# Substitutions in a minibinder against a bacterial winged helix-turn-helix protein

## The starting design

The starting design was a 69-residue helical minibinder, modelled against a bacterial winged helix-turn-helix DNA-binding protein, or possibly one domain of it.

Target sequence: MKCAKCGTTLNGDVYHHAGMELCEDCYLDIVAAPKPCDPWAVHTAKSLTKQKPVLTPIQEKILKLIKERGPVTAEEICNELGITETDFRTNFAALRHMELARACKQGDRVCYTLFDSAS

Starting binder sequence: SPPPSRIEVLIRLREYVYYSYYMEEYLRRARRARSLREFREVVREIVERYKHDYEMPELVALARRYLRQ

Backbone model:
Amino acid sequence: MKCAKCGTTLNGDVYHHAGMELCEDCYLDIVAAPKPCDPWAVHTAKSLTKQKPVLTPIQEKILKLIKERGPVTAEEICNELGITETDFRTNFAALRHMELARACKQGDRVCYTLFDSAS
Amino acid sequence: SPPPSRIEVLIRLREYVYYSYYMEEYLRRARRARSLREFREVVREIVERYKHDYEMPELVALARRYLRQ
Repeated sequence: MKCAKCGTTLNGDVYHHAGMELCEDCYLDIVAAPKPCDPWAVHTAKSLTKQKPVLTPIQEKILKLIKERGPVTAEEICNELGITETDFRTNFAALRHMELARACKQGDRVCYTLFDSAS
Repeated sequence: SPPPSRIEVLIRLREYVYYSYYMEEYLRRARRARSLREFREVVREIVERYKHDYEMPELVALARRYLRQ
């Protein structure tokens, strides 16, 4: 018996979907579509699989500020570095995807902290 | 409600595959686990890594439920 989508021989678990008999990989591809995310973050993740992460100068400044003063708000970061919130969001997406920094909640506020922080 | 199955965990991992640089590797390790014990170790690592990450609460909650069985 072969997978209806990729043709691999089905020796173990057989998954049934829409009248097809499928291997696990093809079944997951059909039923578990990846959630959409920031296109820049997807591009960065693919680039990082080929080489060591390299931060831009602004990303390094953002990370340093978070290290020194975190948790901090986007407003505090933007004011300190003289960048727009759009610039912050774009550059922070790379830090999040590299698991260097992340969002957290401080009461009703969204703040940014090191990824490994307990907050 | 019943505890989540292995395939339910894999579905949720696949849905989050683009949330960080490392998620493809977690999914790959979970798919390649040769026993439920190896699978549980991957799930435990995911919980420990992302327990403070409020952007993936559905994944962490599902992983915690899996480990309780």

All structures and binding effects were predicted computationally, and none was measured in an experiment.

The binder's first helix lay along target residues Glu24 to Lys35. Binder Ile7, Leu10 and Ile11 covered a nonpolar patch that included target Tyr27, Leu28, Val31 and Ala32, while binder Arg6, Arg14 and Arg31 formed salt bridges with target Glu24, Asp29 and Asp25, respectively. Binder Ser20, Tyr22, Arg49 and Tyr50 gathered around target Glu99, and the binder loop from His52 to Glu55 reached target Arg96 and the strand from Arg102 to Lys105.

Each candidate was built from, and compared with, the best design at that point, called the parent.

## Glu15Arg

Glu15Arg likely left complex formation about the same. Both residues, in the binder's first helix, rested against target Ala32 and Lys35 and made a backbone-to-backbone hydrogen bond with Lys35. Such a bond needs no particular side chain, which may explain why charge reversal was tolerated. The parent was retained.

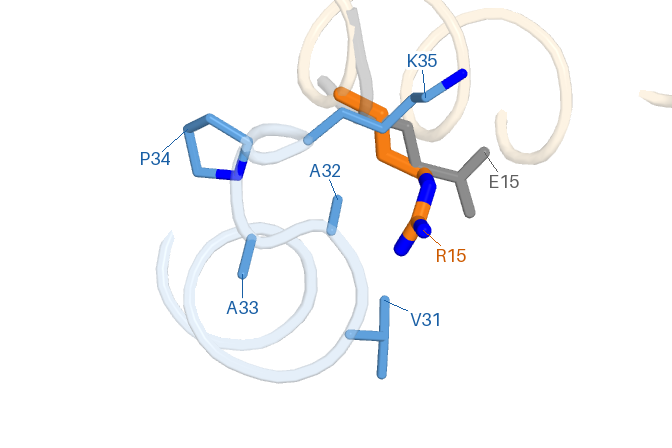
Glu15Arg beside target Val31 to Lys35, with the old side chain in gray, the new one in orange and target residues in blue. Here and below, any dashes link polar atoms that lie close in one sampled model; the text counts only contacts that most of the models share.

## Glu15Asp + Arg49Tyr

Owing to Glu15Asp + Arg49Tyr, the complex was predicted to weaken greatly. In the parent, Arg49 in the third helix formed salt bridges with target Glu99 and Asp116 and lay against Phe115. Tyrosine lacks that charge, and aspartate suits a helix less well than glutamate. However, the candidate could not be placed reliably on the target, and neither substitution could be singled out as the cause. Both were discarded.

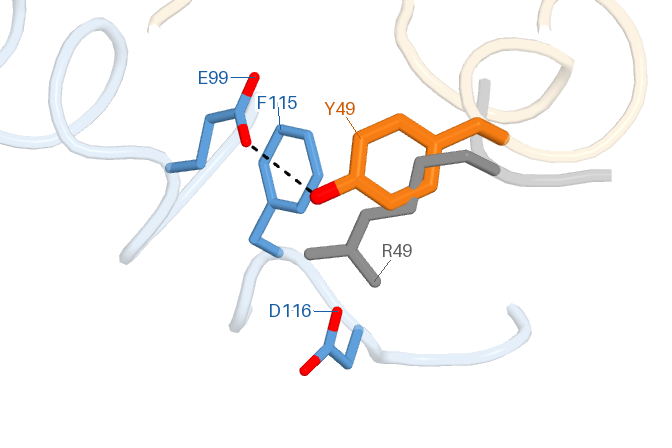
Arg49Tyr with target Glu99, Phe115 and Asp116.

## Arg14Glu + Glu55Ile

With Arg14Glu + Glu55Ile, the binder was predicted to hold the target far more loosely. Binder Arg14 had paired with target Asp29, and binder Glu55 with target Arg96. No dependable pose emerged, but an acid facing Asp29 and a nonpolar group facing Arg96 could each have contributed. The parent was unchanged.

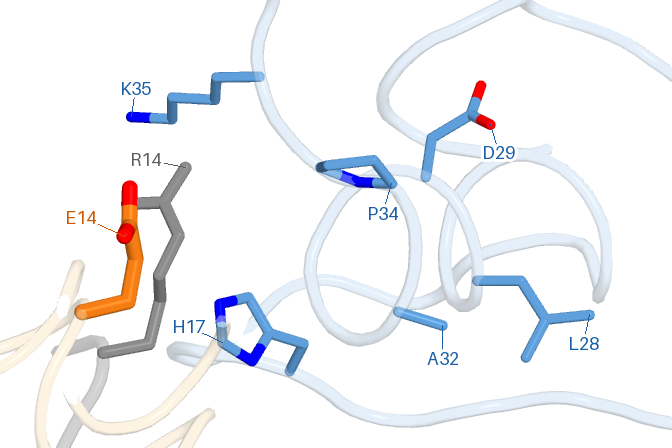
Arg14Glu among target Leu28, Asp29, Ala32 and Pro34.

## Glu15Trp

Glu15Trp likely had little effect on complex formation. The tryptophan kept the backbone hydrogen bond and packing with target Lys35, and exchanged contact with Ala32 for Pro34 and Pro36. The larger surface brought no evident benefit, again suggesting that this position worked mainly through its backbone. It was not carried forward.

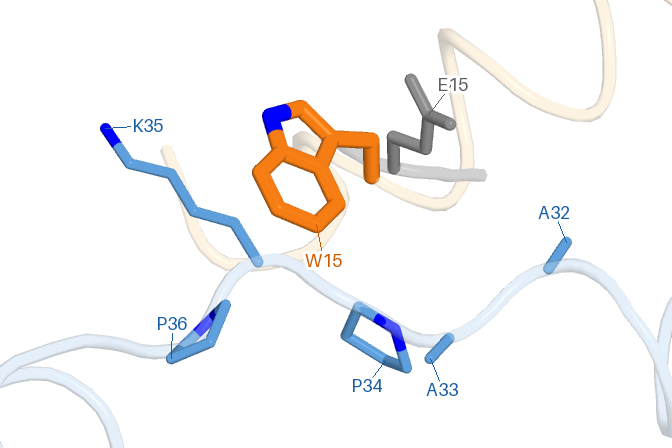
Glu15Trp alongside target Ala32 to Pro36.

## Ile11Trp

As a result of Ile11Trp, the modelled complex weakened, and the parent was retained. Ile11 in the first helix had fitted against target Val31 and Ala32. The candidate's placement was uncertain, but a bulky indole may have been hard to accommodate where the two helices met.

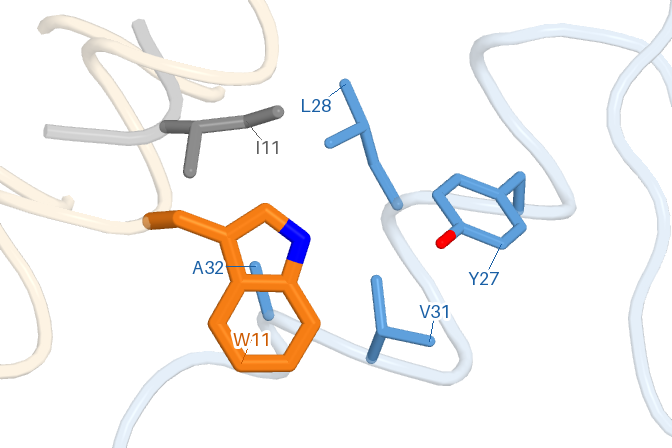
Ile11Trp with target Tyr27, Leu28, Val31 and Ala32.

## Tyr22Phe

With Tyr22Phe, the binder was expected to bind much as the parent did. The ring, in the second helix, still leaned on target Glu99, so the hydroxyl appeared dispensable. Elsewhere, binder Arg14 lost contact with target Pro34. The substitution was not kept.

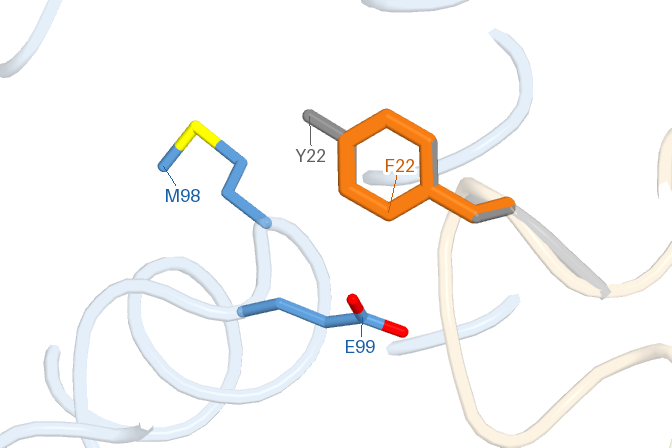
Tyr22Phe near target Met98 and Glu99.

## Arg31His + Arg49Ile + Tyr54Phe

Arg31His + Arg49Ile + Tyr54Phe likely disfavored complex formation. The candidate gave up the arginine that had paired with target Asp25 and the one that had paired with Glu99 and Asp116. It also lost the hydroxyl of a loop residue lying against target Ala103 and Lys105. Without a trustworthy pose, the cost could not be divided among the three changes, and all were dropped.

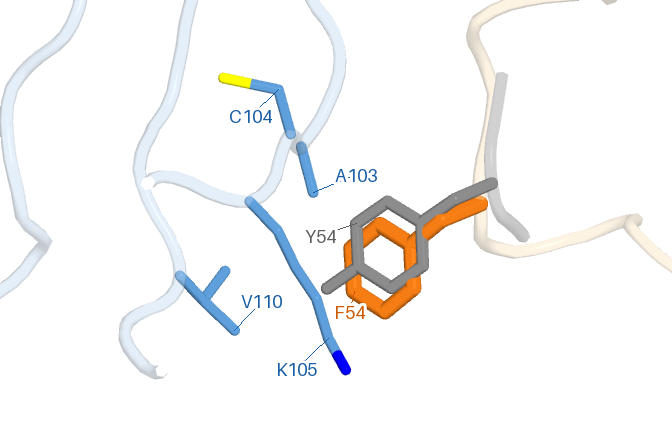
Tyr54Phe with target Ala103, Cys104, Lys105 and Val110.

## Ile11Phe

Owing to Ile11Phe, the complex was predicted to weaken. The model gave no reliable account of what replaced the isoleucine's contacts with target Val31 and Ala32. Two aromatic residues had now fared poorly here, suggesting that size or shape mattered as well as hydrophobicity. Binder Ile11 stayed.

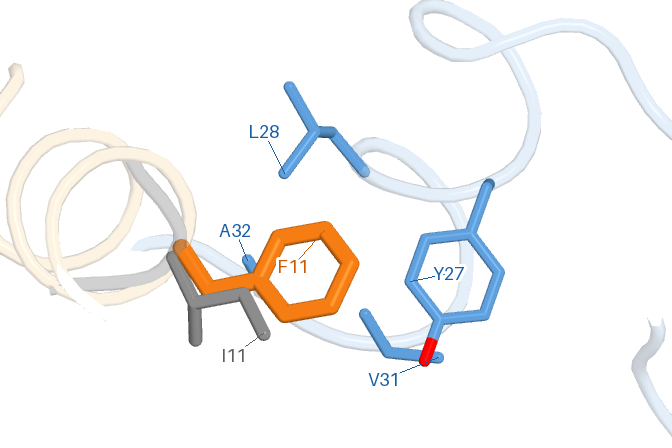
Ile11Phe, laid onto the earlier design's pose, with target Tyr27, Leu28, Val31 and Ala32.

## Tyr22Arg + His52Arg

Carrying Tyr22Arg + His52Arg, the binder was predicted to bind far more tightly. Binder Arg22 preserved the packing against target Glu99 and added a salt bridge, since arginine offers both a long aliphatic stem and a positive tip. In the binder loop, Arg52 kept the backbone hydrogen bond to target Arg102 and the contact with Ala118, and gained a hydrogen bond to the Ala118 backbone.

Nearby, binder Tyr21 met target Glu99, binder Asp53 met target Arg102, and binder Tyr54 formed a backbone-to-backbone hydrogen bond with target Ala103. Either substitution, or both, could have driven the gain. This candidate became the parent.

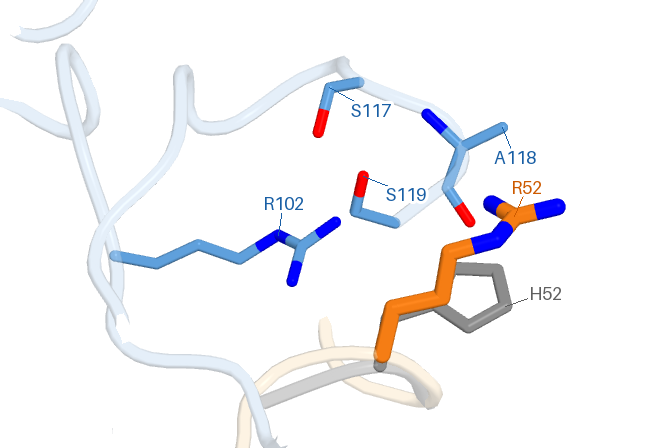
His52Arg with target Arg102, Ser117, Ala118 and Ser119.

## Arg6Tyr + Tyr19Arg + Arg52Tyr

Arg6Tyr + Tyr19Arg + Arg52Tyr likely disfavored complex formation strongly. Binder Tyr6 replaced the salt bridge to target Glu24 with a hydrogen bond and packing. Binder Arg19, in a loop, lost contact with target Cys37 and brought a positive charge close to Arg96, while binder Tyr52 lost the hydrogen bond to target Ala118. Binder Glu15 also disengaged from target Lys35. Repulsion and lost polar contacts were both plausible causes, and the parent was retained.

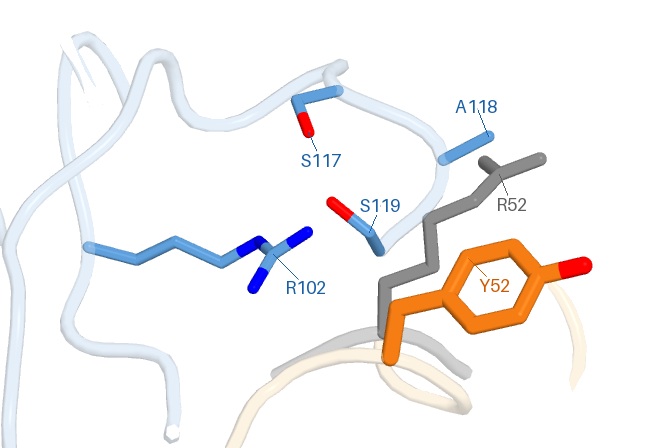
Arg52Tyr beside target Arg102 and Ser117 to Ser119.

## Leu13Ile + Arg14Tyr + Leu36Glu

Through Leu13Ile + Arg14Tyr + Leu36Glu, the modelled complex strengthened. Binder Tyr14 gave up the salt bridge to target Asp29 but extended its packing from Ala32 and Pro34 to include Leu28 and Ala33, a nonpolar surface suited to a ring. Binder positions 13 and 36, in the first and third helices, had no consistent target contact before or after. Tyr14 offered the most visible explanation, although its effect was not isolated. All three substitutions entered the parent.

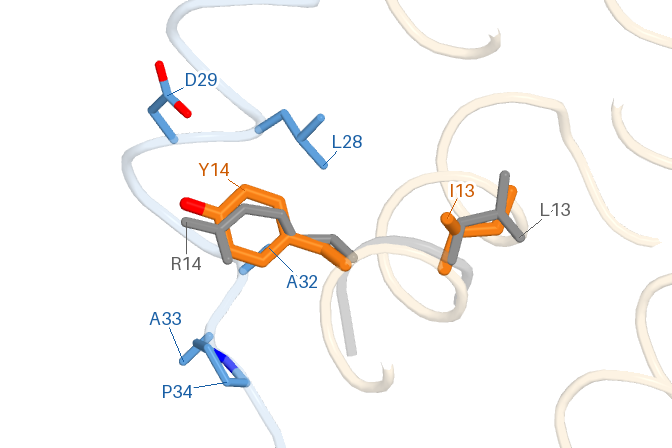
Arg14Tyr and Leu13Ile with target Leu28, Asp29 and Ala32 to Pro34.

## Arg22Tyr

With the reversion Arg22Tyr, the binder was predicted to bind more loosely. Tyrosine still touched target Glu99 but could not form the salt bridge, and binder Arg49 lost its pairing with target Asp116. Binder Arg52 also came close to the like-charged target Arg102. A new backbone hydrogen bond from binder Tyr18 to target His97 evidently did not compensate. This single change supported a contribution from Arg22 itself, which was kept.

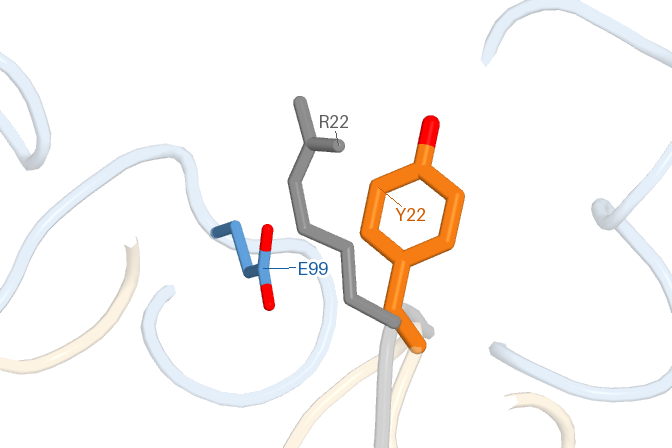
Arg22Tyr next to target Glu99.

## Arg6Gln

Arg6Gln likely hindered complex formation. The arginine had packed against target Glu24 and formed a salt bridge with it, whereas the shorter, neutral glutamine made no lasting contact. Binder Leu10 also lost target Glu24, and binder Ile11 lost target Val31 and Ala32, suggesting that Arg6 helped seat the first helix. The substitution was discarded.

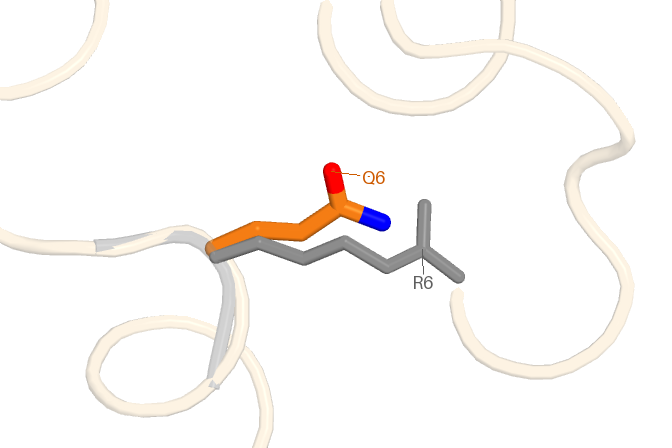
Arg6Gln, with the old binder laid onto the new pose and no target residue near enough to draw.

## Glu55Asp

After Glu55Asp, the complex was predicted to remain about as stable as before. The shorter acid in the binder loop kept the salt bridge with target Arg96 and packed against that residue instead of Ala103. Either side-chain length apparently served, and the parent was retained.

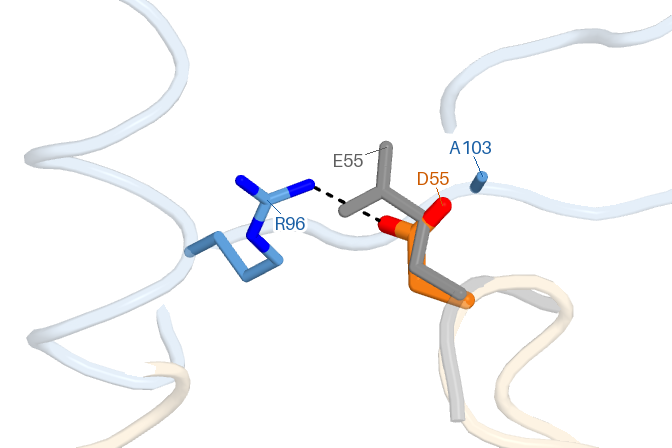
Glu55Asp with target Arg96 and Ala103.

## Pro57Arg

With Pro57Arg, the binder was predicted to bind more tightly. Neither residue, in the fourth helix, made persistent contact with the target, but nearby binder Tyr54 gained a hydrogen bond to target Lys105. Replacing the rigid proline may have let the preceding loop settle against the target strand, although the contacts did not establish a mechanism. This candidate became the parent.

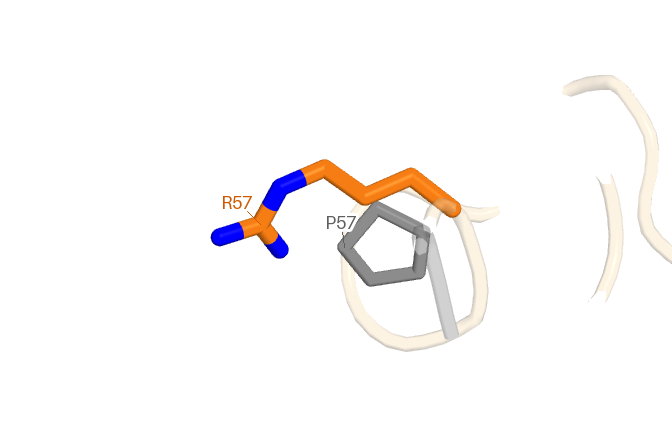
Pro57Arg, with no target residue close enough to be shown.

## Arg31His

Arg31His likely left complex formation largely unaffected. In the second helix, histidine kept the contact with target Leu28 but lost the salt bridges to Asp25 and Asp29 and a hydrogen bond to the Asp25 backbone. The salt bridge between binder Arg6 and target Glu24 also disappeared, along with some packing by binder Leu10 and Ile11. The contacts did not explain why these losses cost so little. The parent was retained.

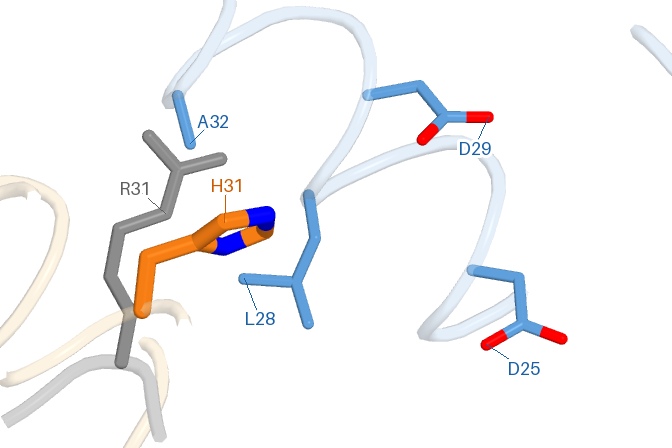
Arg31His with target Asp25, Leu28, Asp29 and Ala32.

## Glu15His + Arg49Pro

Following Glu15His + Arg49Pro, the modelled complex held together about as well as before. Binder His15 kept the backbone hydrogen bond with target Lys35 and added packing against it. Binder Pro49 lost the salt bridges to target Glu99 and Asp116 and only grazed Phe115, while binder Arg22 lost its packing against target Glu99. The Arg49 bridges thus appeared dispensable in this parent, unless His15 offset their loss. Neither substitution was adopted.

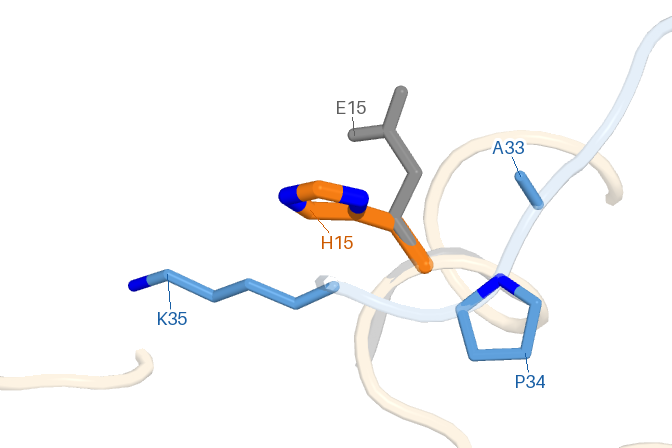
Glu15His beside target Ala33, Pro34 and Lys35.

## The final design and what the predictions favored

The best design was the Pro57Arg candidate, which carried Leu13Ile + Arg14Tyr + Tyr22Arg + Leu36Glu + His52Arg + Pro57Arg. Its interface was modelled with confidence, and it was predicted to bind far better than the starting design.

Final binder sequence: SPPPSRIEVLIRIYEYVYYSYRMEEYLRRARRARSEREFREVVREIVERYKRDYEMRELVALARRYLRQ

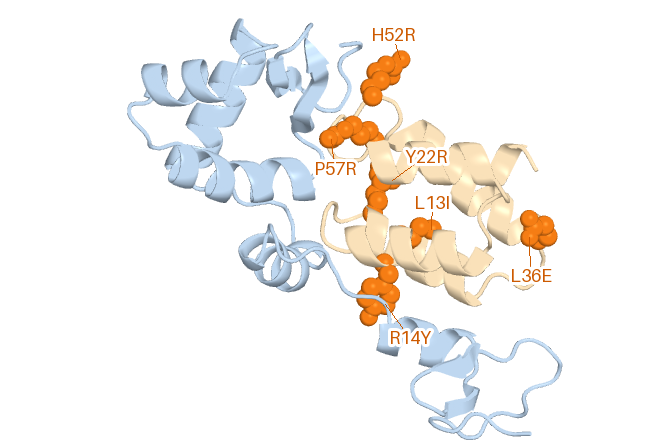
The whole final complex, with the target in pale blue, the binder in pale orange and side chains that differ from the start as orange spheres.

Along target Glu24 to Pro34, the predictions favored a binder helix with a nonpolar face and an arginine at position 6, near Glu24. That face comprised binder Ile7 and Leu10, which were never varied, a compact isoleucine at 11, and a tyrosine at 14 that arrived together with Ile13 and Glu36.

At target Glu99, the predictions favored arginine at binder position 22 over an aromatic ring. Along the target strand, the preferred binder loop held Arg52 and Tyr54, with either acid at 55 facing target Arg96, followed by arginine rather than proline at 57.

Not every salt bridge appeared necessary, since binder position 31 tolerated histidine and position 49 tolerated proline alongside His15. Position 15 accepted several very different side chains while its backbone bond persisted. The predictions argued most directly against aromatic residues at 11, glutamine at 6 and a return to tyrosine at 22. They also cautioned against an acid facing target Asp29 or a base facing target Arg96, although those changes were examined only in combination with others.